Nanobody variants against an archaeal ribosomal subunit interface protein

Target, a ribosomal subunit interface protein from Archaea: MPEEPLNDTLELGGSIVLSGFRAIDGASMVILKKVIGNYVKKMSERAEKFEQLALTVKSVHENENSKKFELNAKLVDNGKVFNSEFVDKNIFVAVDSALKKLESERFK

Starting nanobody, numbered sequentially along the chain: EVQLVESGGGLVQPGGSLTLSCAASGFTVSKAIMAWYRQAPGKKRELVAGVFSSGNTVYMDSVKGRFTISRDNAKNSVYLQMNSLRAEDTAVYYCAAARSGDEGFGFAYWGQGTLVTVSS

Predicted structure:
């Protein structure tokens, strides 16, 4: 029996993979996709061979009715893998910060 | 206390220009994500432009090339320069902010709105 996909993975053009973004509303996703696209453009221009950008968001446990987003970002550039992680209660902050950190990690 | 106060709305002819201002207090705009939204009668509120703490800017396709979002960190303010205005740009424009630590997917803080009317 084939495994049913969870539809929590979204592929965008340019080898961009988003996982865990299904709970985010369409209006917010418009903003996030544009920010991600801007980072991809910048990193592709500086990369040796841009192959993939992958973003995964997970909800981190609430202790006092507090919910945070854990953002894991991965860049594959000419077979080399770079990672970043950022946690924030706000998804926009988490995504932008994780990508900025990833960019800094690759292009020190 | 976080406050966002918009100004600069008004009546303008098609093809004209207008600058909207958003003065922020209670936080530093350079450390936040700032955005302009608009809502026309009978329509849902929609993103116009945004600027992230990183300096990245985003624009809806219909305003790209005509509108420019900017921030002035010394004045703790955000601006929307609107050029080549069209009748379909008529709306109430809202300033919005999202900070590190604000819960959720969206913007936690909103201004009162400023009306822009583009009429021939």
């Amino acid at each position: 029996m084939p495994e049913e996909p969870l539809n929590d993975t979204l592929e965008l053009g340019g080898s961009i993979v988003l996982s865990g973004f299904r709970a985010i509303d369409g209006a917010s996703m418009v903003i996030l996709k544009k920010v991600i696209g801007n980072y991809v453009k910048k990193m592709s221009e500086r990369a040796e061979k841009f192959e993939q950008l992958a973003l995964t968001v997970k909800s981190v446990h609430e202790n006092e009715n507090s919910k945070k987003f854990e953002l894991n970002a991965k860049l594959v550039d000419n077979g080399k893998v770079f990672n970043s992680e950022f946690v924030d209660k706000n998804i926009f902050v988490a995504v932008d910060s994780a990508l900025k950190k990833l960019e800094s990690e690759r292009f020190k | 206390e976080v406050q966002l106060v918009e100004s600069g709305g008004g009546l303008v002819q098609p093809g004209g220009s207008l600058t909207l201002s958003c003065a922020a207090s209670g936080f530093t705009v350079s450390k936040a994500i700032m955005a302009w939204y608009r809502q026309a009668p009978g329509k849902k509120r929609e993103l116009v432009a945004g600027v992230f703490s990183s300096g990245n800017t985003v624009y809806m396709d219909s305003v790209k090339g005509r509108f420019t979002i900017s921030r002035d960190n010394a004045k703790n303010s955000v601006y929307l320069q609107m050029n080549s205005l069209r009748a379909e740009d008529t709306a109430v424009y809202y300033c919005a902010a999202a900070r590190s630590g604000d819960e959720g997917f969206g913007f936690a803080y909103w201004g009162q709105g400023t009306l822009v009317t583009v009429s021939s």

All structures and binding effects described here were predicted by a model, and experiments might show something different.

The first step, F52K in the binder's CDR2, was expected to reduce affinity sharply. Phe52 had rested against the target's Ile31, Val35, Phe92 and Asp96, a mostly nonpolar helical surface. With lysine there, the binder could not be placed reliably, so no new contacts could be read. Burying a charge in place of the ring was probably costly. The starting sequence remained the working design.

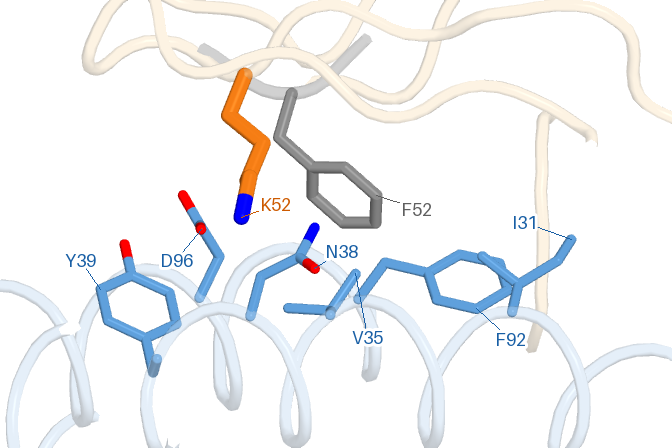
F52K is shown with the old side chain in gray, the new one in orange, and target residues including Ile31, Val35, Phe92 and Asp96 in blue. The close-ups each come from a single predicted structure, whose polar contacts are dashed; the text goes by what most predictions agree on, which may be fewer bonds.

With S53I, also in CDR2, the modelled interaction got stronger. Ser53 had only grazed the target's Asp96, whereas isoleucine lay against target Val93, and the binder's neighboring Ser54 gained a backbone hydrogen bond to Asp96. The larger, nonpolar side chain may have both covered the valine and settled the loop. S53I entered the working design.

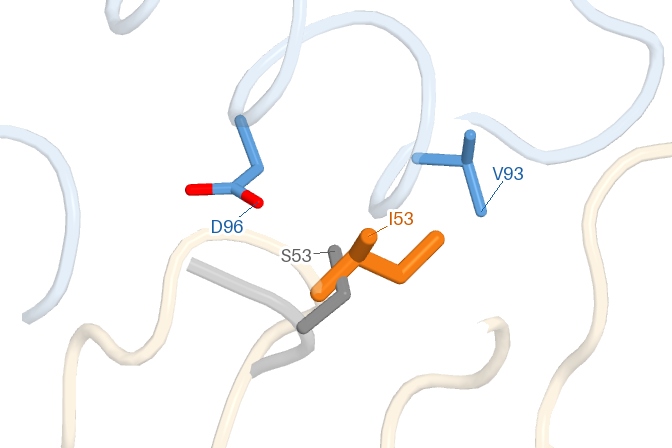
S53I is shown beside target Val93 and Asp96.

The replacement F52T weakened the modelled interaction. Threonine hydrogen-bonded to the target's Asp96 but gave up the ring's contacts with Ile31, Val35 and Phe92. Elsewhere, binder Phe107 reached target Ile31, while binder Ser54 lost its hydrogen bond to target Tyr39. A new polar bond apparently could not make up for the lost nonpolar cover, and Phe52 stayed.

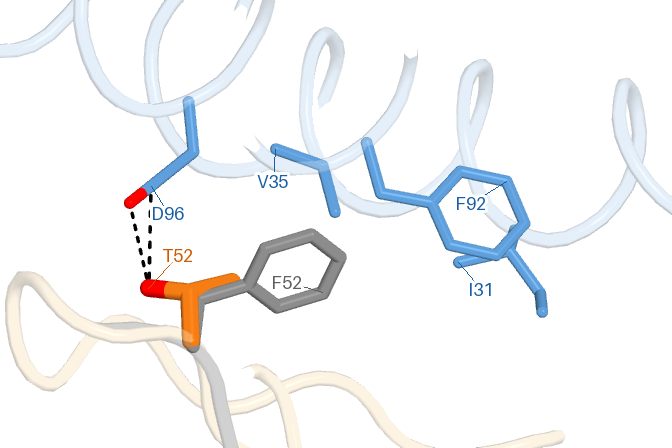
F52T appears with target Ile31, Val35, Phe92 and Asp96.

In CDR3, S100Y was expected to reduce affinity greatly. Serine's hydrogen bond to the target's Asp88 gave way to tyrosine contacts with target Phe86 and Val93. Farther along the binder loop, Gly104 lost its backbone hydrogen bond with target Ile91, and Phe105 lost touch with the same residue. This suggested that the bulky ring had pushed the loop out of its close fit. Ser100 was kept.

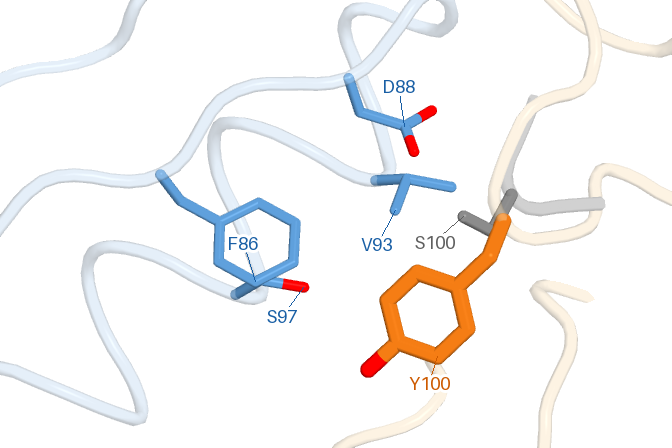
S100Y is drawn among target Phe86, Asp88, Val93 and Ser97.

Back in CDR2, N56G made the modelled interaction weaker. Asn56 had touched the target's Val35 and hydrogen-bonded to its Asn38, while glycine held no lasting contact. Removing the side chain probably cost both that grip and some loop rigidity, and the replacement was dropped.

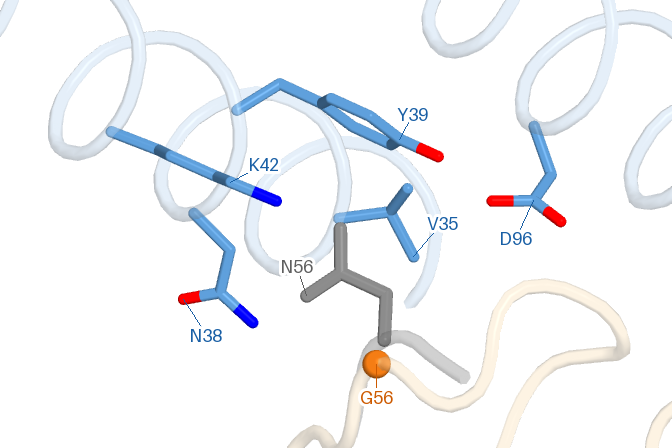
N56G is shown near target Val35, Asn38 and Tyr39.

At the same position, N56S left the expected affinity about unchanged. Serine lost the contact with target Val35 but preserved the hydrogen bond to Asn38. Set beside glycine, this suggested that even a small side chain sufficed if it still engaged the target helix. The working design kept Asn56.

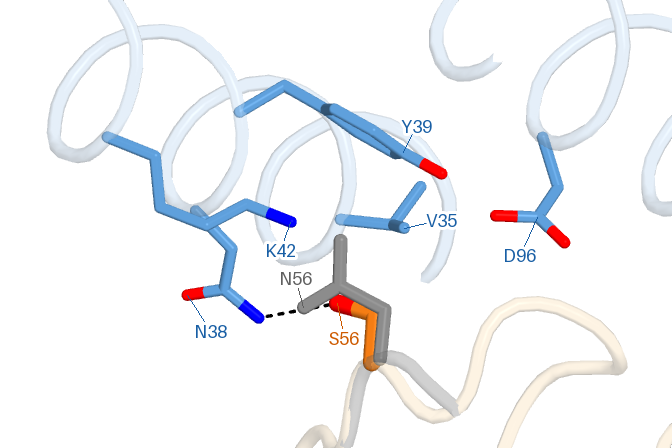
N56S is shown near target Val35, Asn38 and Tyr39.

The next step paired N56V with A98V in CDR3, and together they were expected to enhance affinity. Val56 gave up the asparagine's hydrogen bond and leaned on the target's Asn38 and Tyr39. Val98 sat against target Asn90, where alanine had only brushed Asn90 and Val93. Backbone hydrogen bonds also appeared from binder Ile53 to target Asp96 and from binder Gly104 to Asn90. A snugger fit was a plausible cause, though neither valine could be credited alone. Both were carried forward.

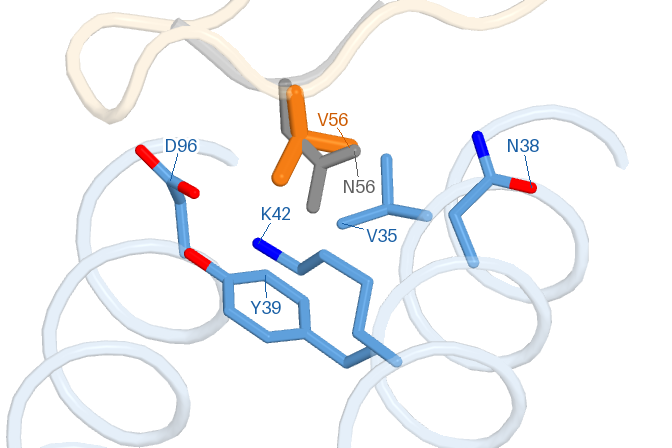
N56V is pictured with target Val35, Asn38, Tyr39 and Asp96.

After F52W, the modelled interaction was about as strong as before. Tryptophan covered the same target residues as phenylalanine: Ile31, Val35, Phe92 and Asp96. Binder Ser54 gained a contact with target Tyr39, and binder Tyr59 lost its backbone hydrogen bond to target Lys34. Given the lysine and threonine results, the site seemed to call for a large, nonpolar ring, with either aromatic serving. Phe52 was retained.

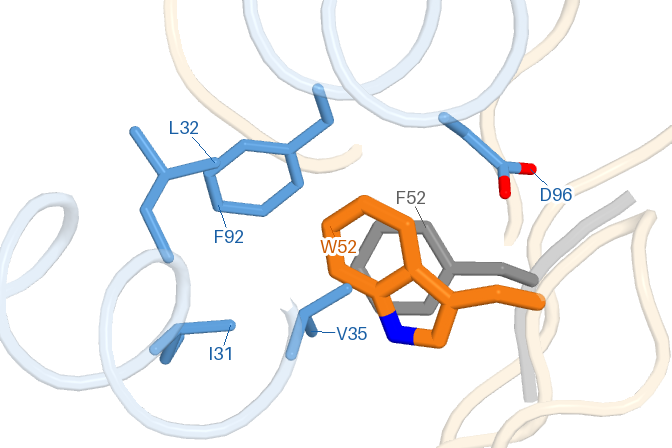
F52W appears among target Ile31, Leu32, Val35, Phe92 and Asp96.

The CDR1 replacement I33W made the modelled interaction much weaker. Ile33 had fitted against the target's Phe92 and Val93. Tryptophan kept Phe92 but left Val93 for Ile31 and Asp96, and the binder's Phe52 lost its own contact with Phe92. The large ring probably crowded a surface that Phe52 already occupied, so Ile33 stayed.

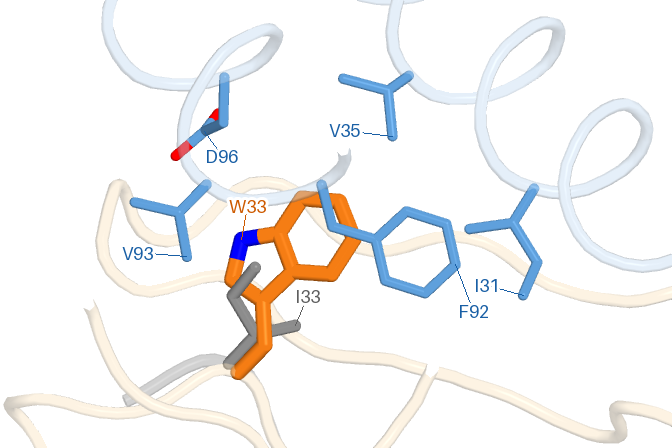
I33W is drawn with target Ile31, Phe92, Val93 and Asp96.

V56L brought no appreciable change in expected affinity. Leucine kept valine's contacts with target Asn38 and Tyr39 and added Val35. Meanwhile, binder Phe52 parted from target Phe92, and binder Ile53 lost its backbone hydrogen bond to target Asp96. The gain and losses may have offset each other, and the working design kept Val56.

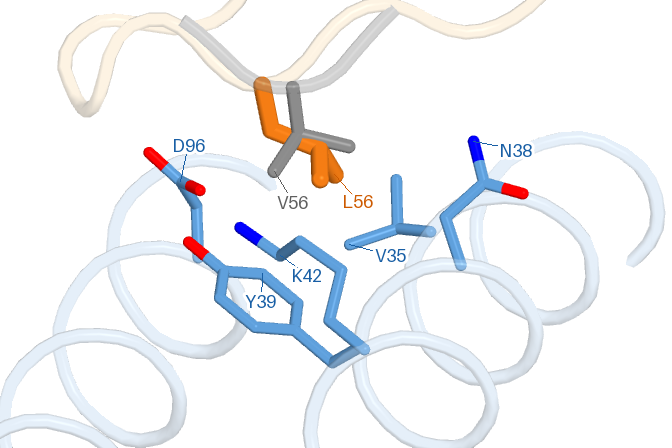
V56L is shown beside target Val35, Asn38 and Tyr39.

In CDR3, F105Q was expected to enhance affinity. Phe105 had lain against the target's Ile24, Phe69 and Ile91, with its backbone hydrogen-bonded to target Ser28. Glutamine gave up only Phe69 and added hydrogen bonds to the backbone of Ala23 and Asp25, in a target loop. Its methylene groups could apparently supply enough nonpolar contact, while its amide paired with backbone groups that a phenyl ring could not satisfy. Gln105 joined the working design.

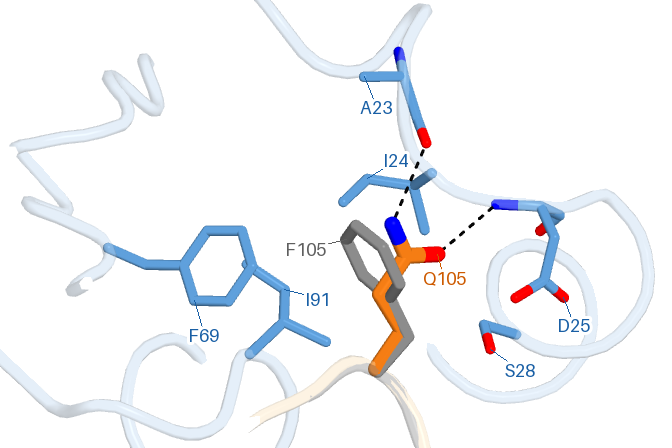
F105Q appears with target Ala23, Ile24, Asp25, Ser28, Phe69 and Ile91.

With S54D in CDR2, the modelled interaction got weaker. Ser54 had hydrogen-bonded to the target's Tyr39 and Asp96. Aspartate lost those bonds, stayed against target Lys100 and formed a salt bridge with target Lys42, but it also lay near the like charge of the target's Glu103. In addition, binder Phe52 lost contact with target Phe92, and the binder's own Glu103 lost its hydrogen bond to the backbone of target Lys67. Repulsion and lost contacts together probably outweighed the salt bridge. Ser54 was kept.

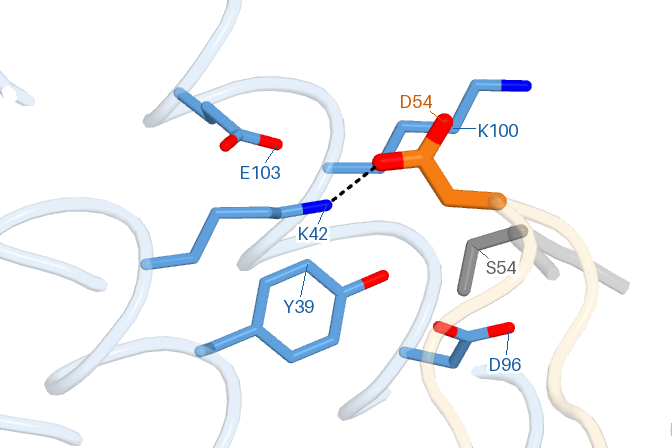
S54D is drawn among target Tyr39, Lys42, Asp96, Lys100 and Glu103.

The expected affinity hardly moved with Q105E. Glutamate retained the contacts with target Ile24 and Ile91 and the hydrogen bonds to Asp25 and Ser28, but not the bond to Ala23. That bond therefore seemed dispensable when a polar side chain of similar shape held the rest. Gln105 remained.

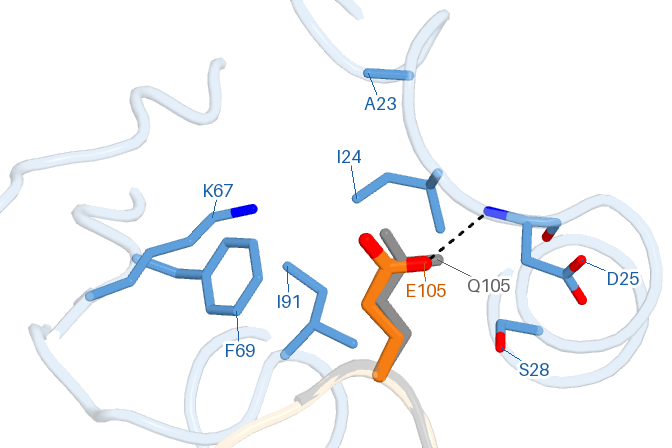
Q105E is shown with target Ala23, Ile24, Asp25, Ser28 and Ile91.

Made together in CDR2, V56I and T57Y left the modelled interaction much as it was. Isoleucine touched target Val35, Asn38 and Tyr39, as Val56 by then did in the working design. Binder position 57 bonded to Asn38 through its backbone, which tyrosine could offer just as threonine had. Neither replacement was adopted.

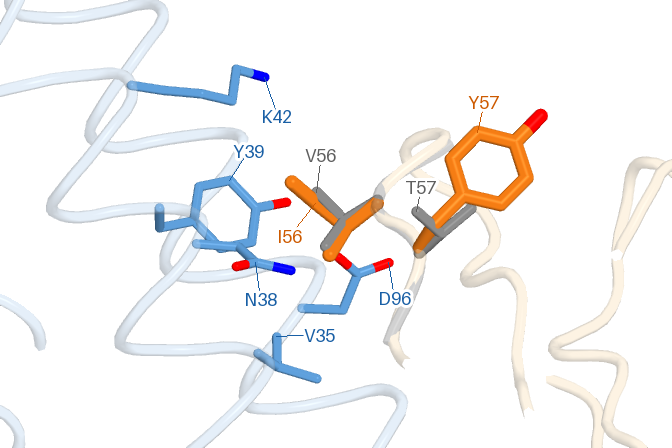
V56I and T57Y appear near target Val35, Asn38 and Tyr39.

A step combining V58I in CDR2 with V98T in CDR3 was expected to leave affinity about the same. Ile58 added target Ile31 to valine's contacts with Lys34 and Val35. Thr98 hydrogen-bonded to target Asn90 instead of simply resting against it, and a backbone hydrogen bond to Asn90 shifted from binder Gly104 to binder Asp102. These similarly shaped side chains seemed to trade comparable interactions, and both valines stayed.

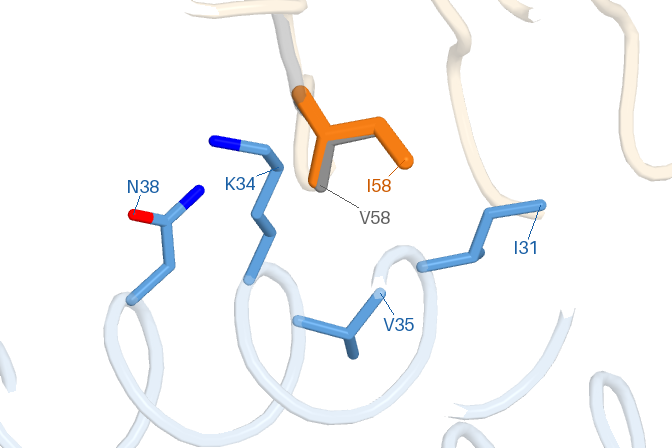
V58I is pictured with target Ile31, Lys34, Val35 and Asn38.

I53Y made little difference to the modelled interaction. Tyrosine kept the contact with target Val93 and the backbone hydrogen bond to Asp96, and both it and binder Ile33 now pressed against Asp96. However, binder Ser54 lost its hydrogen bonds to that aspartate, and binder Val56 drew away from target Asn38. Covering Val93 may have been what mattered, and isoleucine already did so. Ile53 was retained.

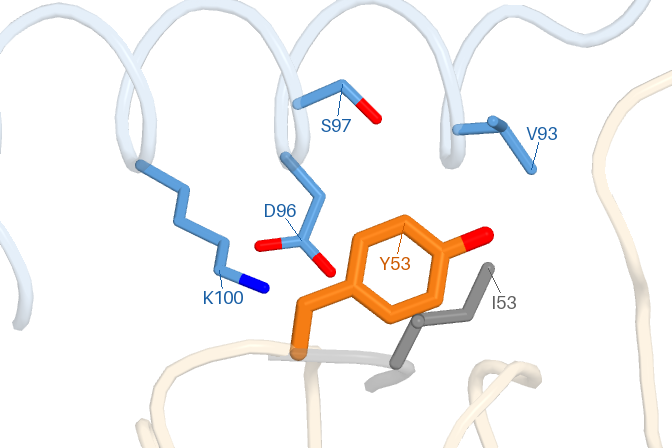
I53Y is shown beside target Val93, Asp96, Ser97 and Lys100.

The CDR3 pair G101S and E103D was expected to reduce affinity. Ser101 preserved glycine's backbone hydrogen bond to target Asp88. The binder's Glu103 had lain along target Lys89 and bonded to the backbone of target Lys67, whereas the shorter aspartate only skimmed Lys89 and Asn90. Lost reach was a plausible cause, but replacing a flexible glycine could also have strained the loop, and the effects were not separated. Neither replacement was kept.

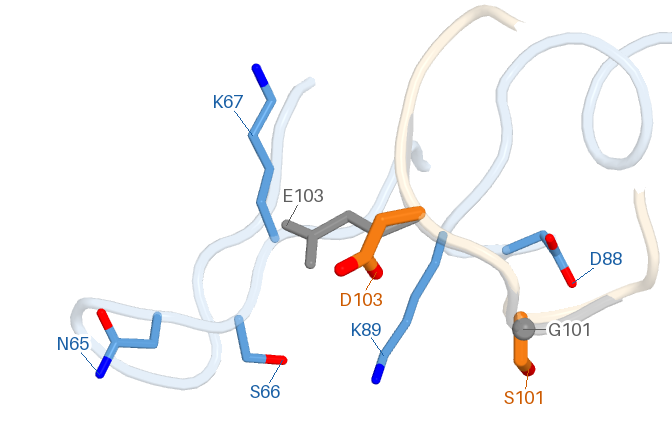
G101S and E103D are drawn with target Lys67, Asp88 and Lys89.

The best design overall carried S53I, N56V, A98V and F105Q. Its interface was predicted with confidence, and its modelled interaction was much stronger than that of the starting nanobody.

Final sequence: EVQLVESGGGLVQPGGSLTLSCAASGFTVSKAIMAWYRQAPGKKRELVAGVFISGVTVYMDSVKGRFTISRDNAKNSVYLQMNSLRAEDTAVYYCAAVRSGDEGQGFAYWGQGTLVTVSS

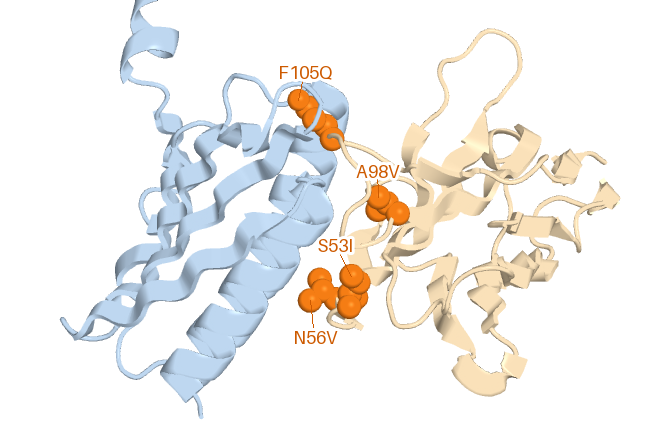
The whole final complex is shown with the target in pale blue, the binder in pale orange, and the side chains that differ from the start as orange spheres.

Against the target's nonpolar helical patch of Ile31, Val35, Phe92 and Val93, the predictions favored a binder with an aromatic ring at position 52, isoleucine at 33, and isoleucine or tyrosine at 53. At the patch's edge they favored a small, neutral hydrogen-bonding residue at 54, facing target Tyr39 and Asp96. Binder position 56 needed a side chain that engaged the helix around target Asn38. Valine did well there when introduced with Val98, and leucine and isoleucine were tolerated.

In CDR3, the predictions favored keeping the binder's backbone bonded to the target stretch from Asp88 to Ile91, with a small serine at 100 and the Gly101 and Glu103 pair intact. At binder position 105 they preferred glutamine or glutamate, which touched target Ile24 and Ile91 while bonding to the nearby loop backbone. They weighed most heavily against lysine at 52 and bulky rings at 33 or 100, and also against threonine at 52, aspartate at 54, glycine at 56, and G101S combined with E103D.